The target is filamentous hemagglutinin from Pseudomonadaceae, possibly a single domain of it.

Target sequence: MSHVDVMSLVGTAVPERLRADGHIACWFVVVDGVMRSGPFTSLDAAGASKAIWLLEMARRQRGPHSLLA

Starting minibinder sequence: PFVVIQFGDDSLEINVDEKEATKEDQVDFVIVAADAMRKKGPLIIFIEKDGEIIEEISEEDLKEKIRKGEVIVLSGKAFREGPEMILIVTIKN

Folding the sequences together gives this model.
Amino acid sequence: MSHVDVMSLVGTAVPERLRADGHIACWFVVVDGVMRSGPFTSLDAAGASKAIWLLEMARRQRGPHSLLA
Amino acid sequence: PFVVIQFGDDSLEINVDEKEATKEDQVDFVIVAADAMRKKGPLIIFIEKDGEIIEEISEEDLKEKIRKGEVIVLSGKAFREGPEMILIVTIKN
């Protein structure tokens, strides 16, 4: 079972271009410890991306024959 | 220079690199963590030292203690307890 997490960098750890725009945080989706999407400038955006990752992983576990539409 | 927050569904865990995290970084972590938890429910913040809860504290008072150098943030964790979100911030003086 894969772990999908949302992680944040805060303060001086935020990339310079985002800090220049006034962002104090950015968010990433991390799957099994590997960064897969980001940086997002809101937790909600990262959460939406996490949800897409979870849905895609669940679809692959079910296989193509489970889709009857 | 690291304040890294890892978010679960109703939780977070905070890792602070005290050697490279500025007071401003620590204040920023408090802002981000508190904002995230308030979206999930009413927030209560505690400070913890040496494994013991010291006191319940407001976000503003905690930020002010950090700015004054009265506390240094080592780590944090948050979780849901009933309808409320609990943020525990581990500190040293």

The structures and binding outcomes here are all computer predictions, not measurements.

## Trial 1: D28Y+V32I

Both mutations sit in the binder's first helix, where D28 rests against target G11 and I24, and V32 against target V10, I24 and A25. The pair leaves the predicted hold on the target looser than the starting design's. The variant cannot be placed reliably on the target. Larger side chains may crowd the helix face, though either mutation could be responsible.

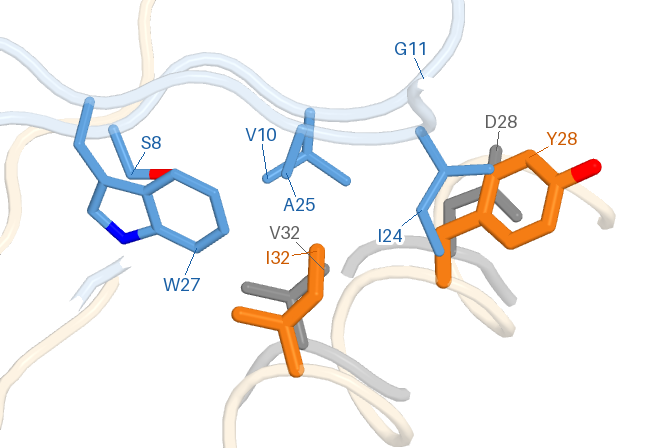
D28Y+V32I near target V10, G11, I24 and A25, with old side chains in gray, new ones in orange and target residues in blue. In every panel, a dashed line is a polar contact in that particular model; the discussion ignores those that don't recur across predictions.

## Trial 2: I5P+D25N

Binder I5, in the first strand, makes a backbone hydrogen bond with target S8 and touches target V10. D25, in the first helix, hydrogen-bonds to target T12. Together, the mutations sharply weaken predicted affinity, and no dependable complex emerges. Proline lacks a backbone NH and could disrupt strand pairing, while asparagine removes a charge, but their effects cannot be separated.

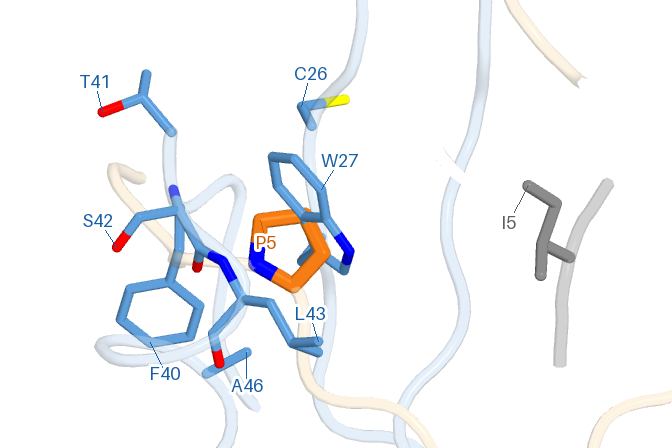
I5P, overlaid on the earlier design's pose, with target residues including W27, F40 and L43.

## Trial 3: D25P

This time binder D25, which hydrogen-bonds to both the backbone and side chain of target T12, changes alone. The result is a large loss in computed binding relative to the start, with no trustworthy placement. Proline cannot reproduce aspartate's side-chain hydrogen bonds and may also distort the helix.

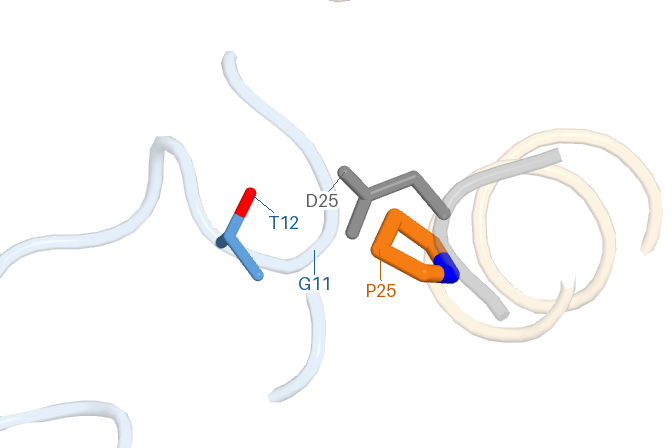
D25P, overlaid on the earlier design's pose, beside target G11 and T12.

## Trial 4: D25L

Leucine now replaces the same aspartate facing target T12. With D25L, the binder likely ranks far below the starting design, and its position on the target is uncertain. Leucine is comfortable in helices, so the loss suggests that this site needs aspartate's polar chemistry.

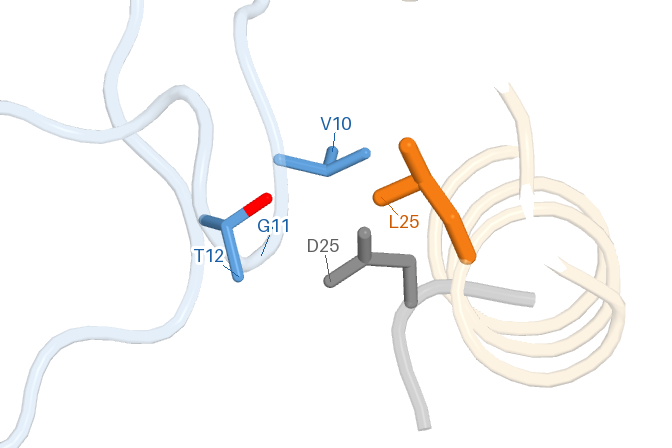
D25L beside target V10, G11 and T12.

## Trial 5: F2A+K39N

Binder F2 lies just before the first strand and has no consistent target contact, while K39, in the first helix, forms a salt bridge with target D44. The pair makes the predicted hold tighter, and this variant becomes the best design so far.

A2 grazes target A13, and binder P1 now meets target L9. The salt bridge disappears, as does the contact between binder V32 and target V10. A smaller residue at position 2 may let the chain's end settle against the target, but neither mutation can claim the gain alone.

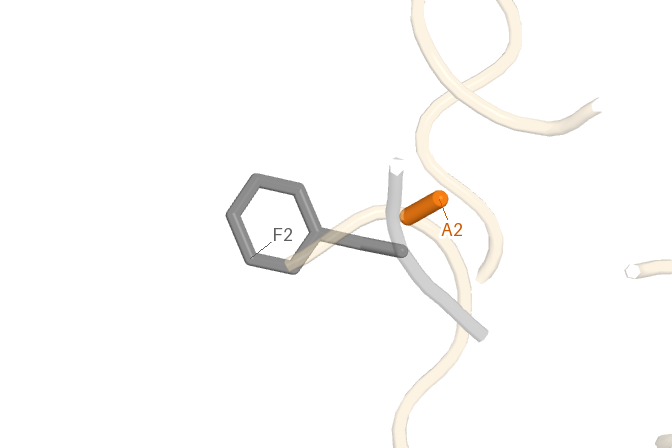
F2A, with no target residue close enough to draw.

## Trial 6: V3S

Binder V3, in the first strand, lies against target V10 and shares a backbone hydrogen bond with it. V3S weakens predicted affinity compared with the best design so far. The bound arrangement is unclear, but serine is smaller, polar and less inclined to form strands, so it probably supports this pairing poorly.

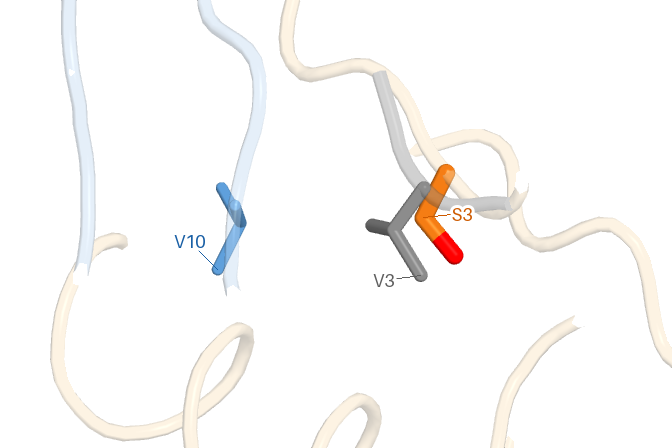
V3S next to target V10.

## Trial 7: V3M+I31L

Binder V3 pairs with target V10, and I31, on the first helix, leans on target I24. Changing both gives a large loss in modelled binding, with no reliable complex to inspect. Both replacements remain hydrophobic but lose branching next to the backbone, so shape may matter at one or both sites.

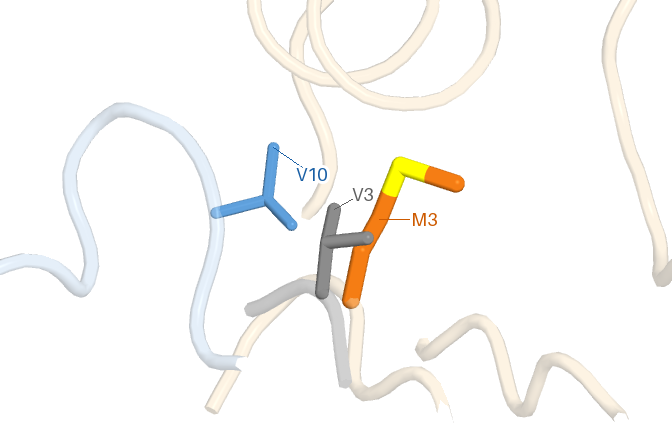
V3M next to target V10.

## Trial 8: F7L+V32K

Binder F7, in the first strand, pairs its backbone with target V6 and nestles among target V6, S8, W27 and L43. Binder V32 touches target I24 and A25. With F7L+V32K, the binder likely ranks far below the best design so far, and its contacts are unresolved. Losing the aromatic ring and putting a charge against a nonpolar patch are both plausible costs.

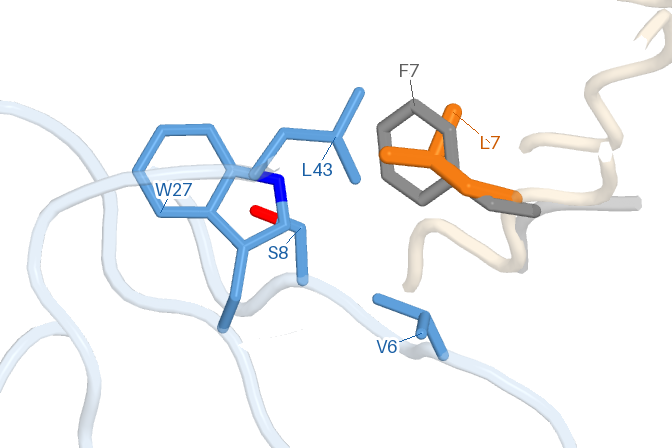
F7L, overlaid on the earlier design's pose, among target V6, S8, W27 and L43.

## Trial 9: Q6W

Binder Q6, in the first strand, only brushes target D5, V6 and M7. Q6W leaves the predicted hold much tighter and is carried forward alongside F2A+K39N.

W6 lies against target D5, M7 and V30. Neighboring side chains in a strand point in opposite directions, so it reaches a different surface from binder I5 and F7. Its broad indole ring probably buries nonpolar surface that glutamine leaves exposed.

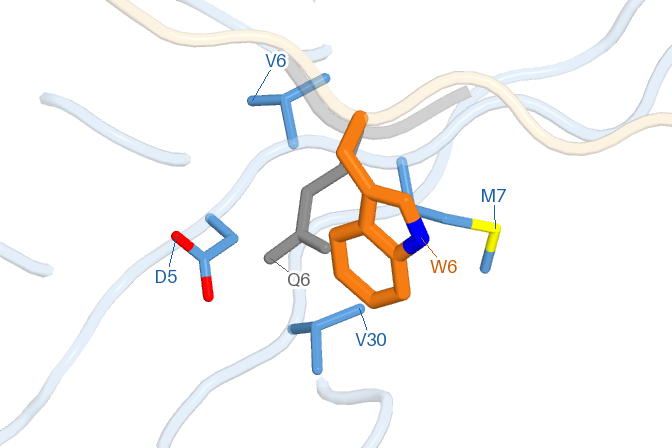
Q6W with target D5, V6, M7 and V30.

## Trial 10: V3K+D25P

These mutations replace binder V3, which pairs with target V10, and binder D25, which hydrogen-bonds to target T12. They greatly weaken predicted affinity, leaving no credible placement. D25P is already damaging alone in trial 3, so it is unclear how much the lysine beside a hydrophobic target residue adds.

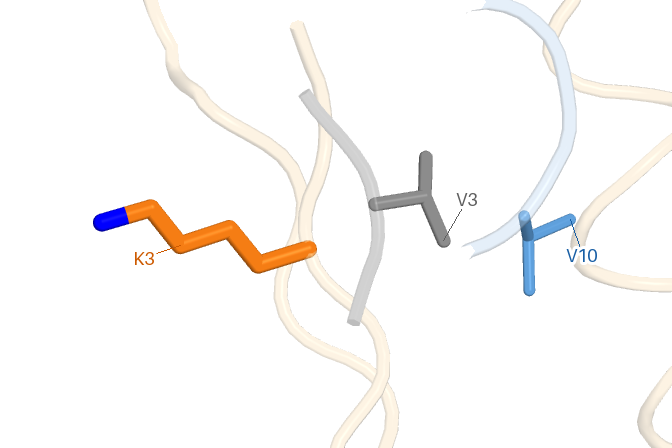
V3K, overlaid on the earlier design's pose, next to target V10.

## Trial 11: F29A

Binder F29, in the first helix, makes only glancing contact with target V10. Trimming it to alanine gives a large gain in computed binding, and F29A joins the best design so far.

A29 has the same marginal contact, so the contacts do not explain the gain. One possibility is that removing the bulky ring lets the helix and strand fit together more comfortably.

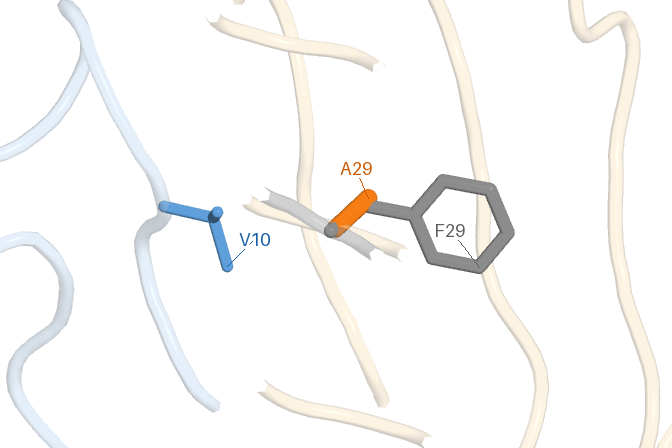
F29A near target V10.

## Trial 12: V71I

V71 sits in a binder loop with no lasting target contact. With V71I, the binder likely ranks alongside the best design so far, and the mutation is not kept. Isoleucine does not engage the target either, so its extra carbon probably has little to affect.

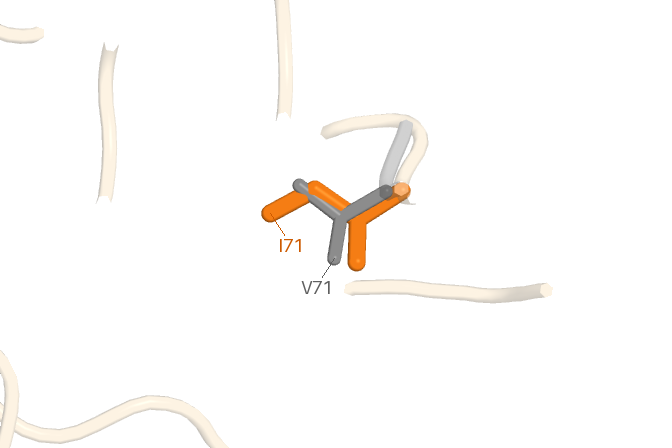
V71I, with no target residue near enough to show.

## Trial 13: W6Q+A36F

Binder W6 covers target D5, M7 and V30, while A36, in the first helix, just reaches target L43. The pair leaves the predicted hold far looser.

Q6 returns to skimming the target, although F36 now presses on target L43 and binder F7 picks up target M7. Given trial 9, losing tryptophan probably explains much of the drop, but A36F may contribute.

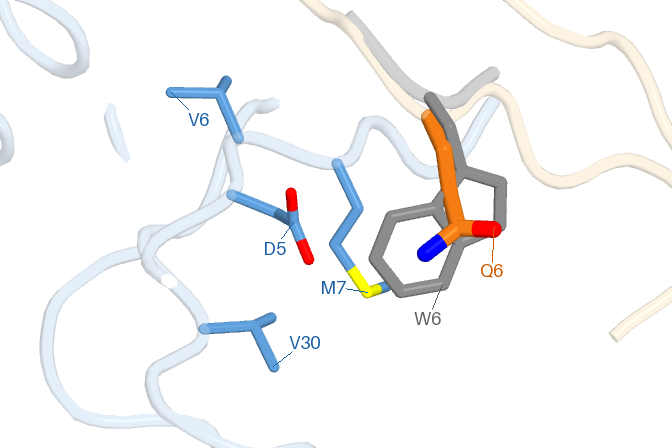
W6Q with target D5, V6, M7 and V30.

## Trial 14: F7S+I31Y

Binder F7 sits among target V6, S8, W27 and L43, and binder I31 meets target I24. F7S+I31Y weakens predicted affinity.

S7 keeps the backbone bond to target V6 but loses the ring's packing, while Y31 still touches target I24. Binder I5 gains a hydrogen bond to target S8, but binder D28 and V32 lose contact with target G11 and I24, respectively. The vacated hydrophobic patch is a likely cost, and tyrosine may also shift the helix.

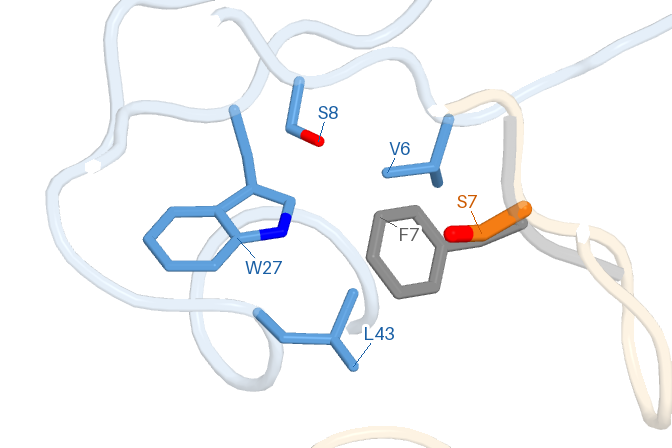
F7S among target V6, S8, W27 and L43.

## Trial 15: E20K

E20 is a binder loop residue without a regular partner on the target. Reversing its charge leaves computed binding on a par with the best design so far, which stays unchanged. K20 finds no partner either, suggesting that charge here matters little.

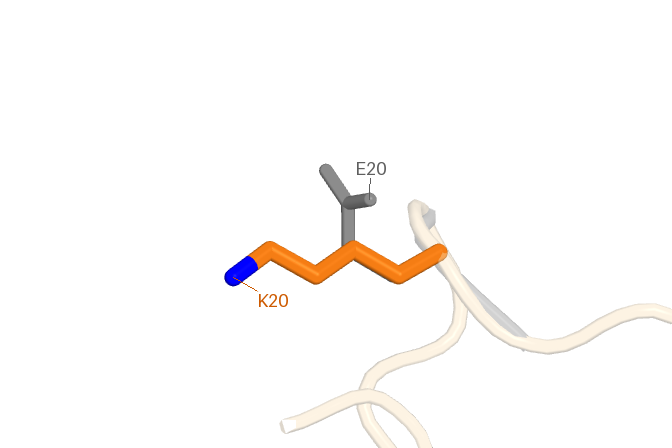
E20K, with no target residue within drawing range.

## Trial 16: D25P

Proline again replaces binder D25, the hydrogen-bond partner of target T12, now in a design carrying both W6 and A29. With D25P, the binder likely ranks below the best design so far.

P25 loses the bonds to target T12 and merely skims target V10. Binder V3 loses its backbone bond to that valine, binder I5 loses contact with it, and binder D28 trades target G11 for V10. These wider changes suggest that D25 helps seat the neighboring strand as well as the helix.

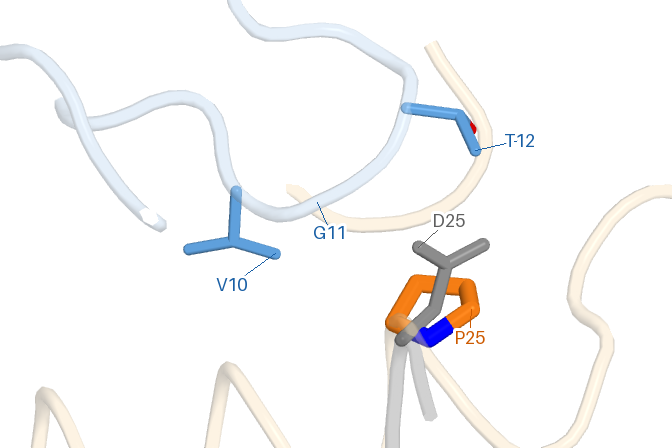
D25P beside target V10, G11 and T12.

## Trial 17: I5F

Binder I5 pairs its backbone with target S8 and rests on target V10. I5F leaves the predicted hold looser.

F5 keeps those interactions and adds packing against target S8, which binder F7 no longer touches. Binder V32 regains target V10. The new ring may compete with its neighbor F7 for room, so added contacts need not mean a better fit.

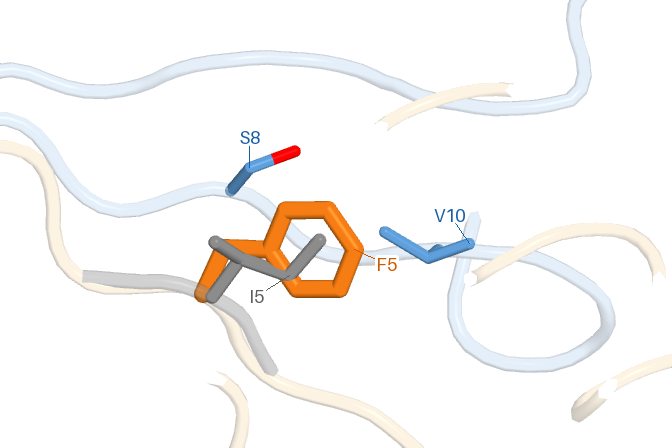
I5F with target S8 and V10.

## Trial 18: V3M

Binder V3, the strand partner of target V10, becomes methionine with no accompanying change. V3M leaves predicted affinity about as it is, and valine stays.

M3 preserves both the backbone bond and the packing, suggesting that another hydrophobic side chain can serve here. That casts suspicion on I31L in trial 7, although W6 and A29 may now be cushioning a cost of methionine.

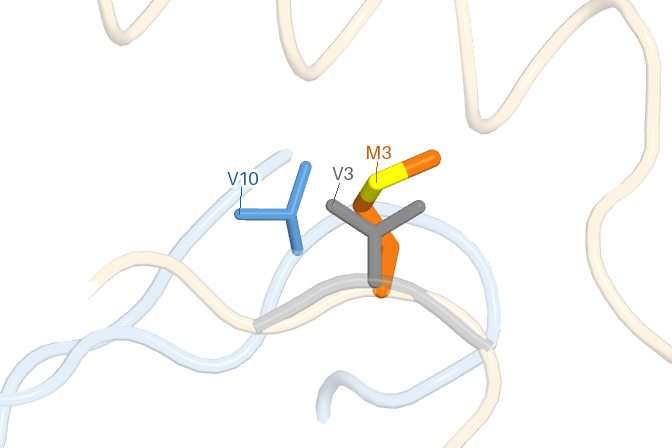
V3M beside target V10.

## Trial 19: A36L

Binder A36 makes only faint contact with target L43 from the first helix. Swapping in leucine gives a loss in modelled binding relative to the best design so far.

L36 reaches target W27 and L43, and binder F7 gains target M7. Since F7 already occupies the patch that leucine enters, crowding is a plausible reason. That would also fit A36F in trial 13, where F7 makes the same new contact.

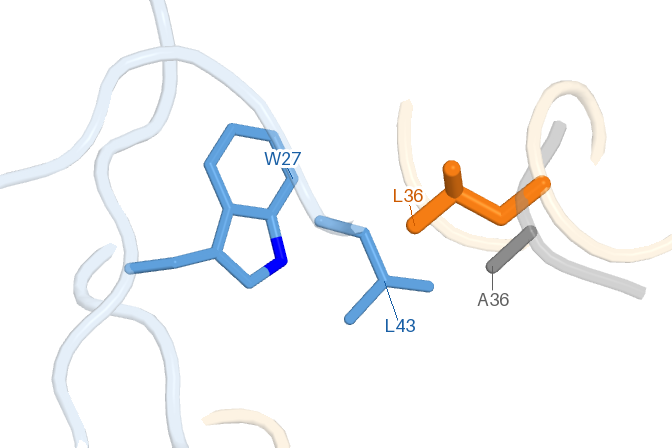
A36L with target W27 and L43.

## What the target wants

The best design overall is the one from trial 11, carrying F2A+Q6W+F29A+K39N. Its predicted binding is far better than the starting design's, and its interface is modelled with confidence.

Final sequence: PAVVIWFGDDSLEINVDEKEATKEDQVDAVIVAADAMRNKGPLIIFIEKDGEIIEEISEEDLKEKIRKGEVIVLSGKAFREGPEMILIVTIKN

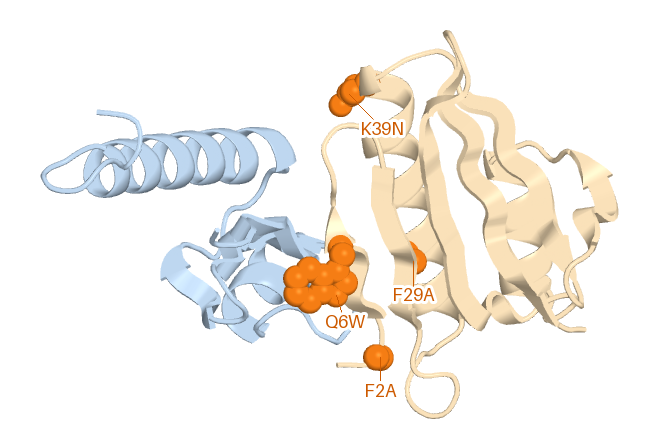
The final complex, with the target in pale blue, the binder in pale orange and side chains that differ from the start as orange spheres.

The predictions favor a binder strand whose positions 3, 5 and 7 pair backbone to backbone with target V10, S8 and V6. Its side chains do best when hydrophobic: valine or methionine at 3, isoleucine rather than phenylalanine at 5, and phenylalanine at 7 against target W27 and L43. On the strand's other face, tryptophan at 6 brings a large predicted gain, covering target D5, M7 and V30.

On the binder's helix, they favor aspartate at 25 for hydrogen bonding to target T12, and small alanines at 29 and 36. Binder D28, I31 and V32 cover the surface around target G11, I24 and A25, though they are only changed in paired mutations, so their individual needs are less certain. Binder D9 keeps a salt bridge to target K50 whose value is untested, while the best design does without the one to target D44.

The predicted losses argue against proline or leucine at 25, serine at 3, and extra bulk at 5, 29 or 36. Paired mutations add more tentative warnings against proline in the strand, removing the ring at 7 and placing a charge at 32.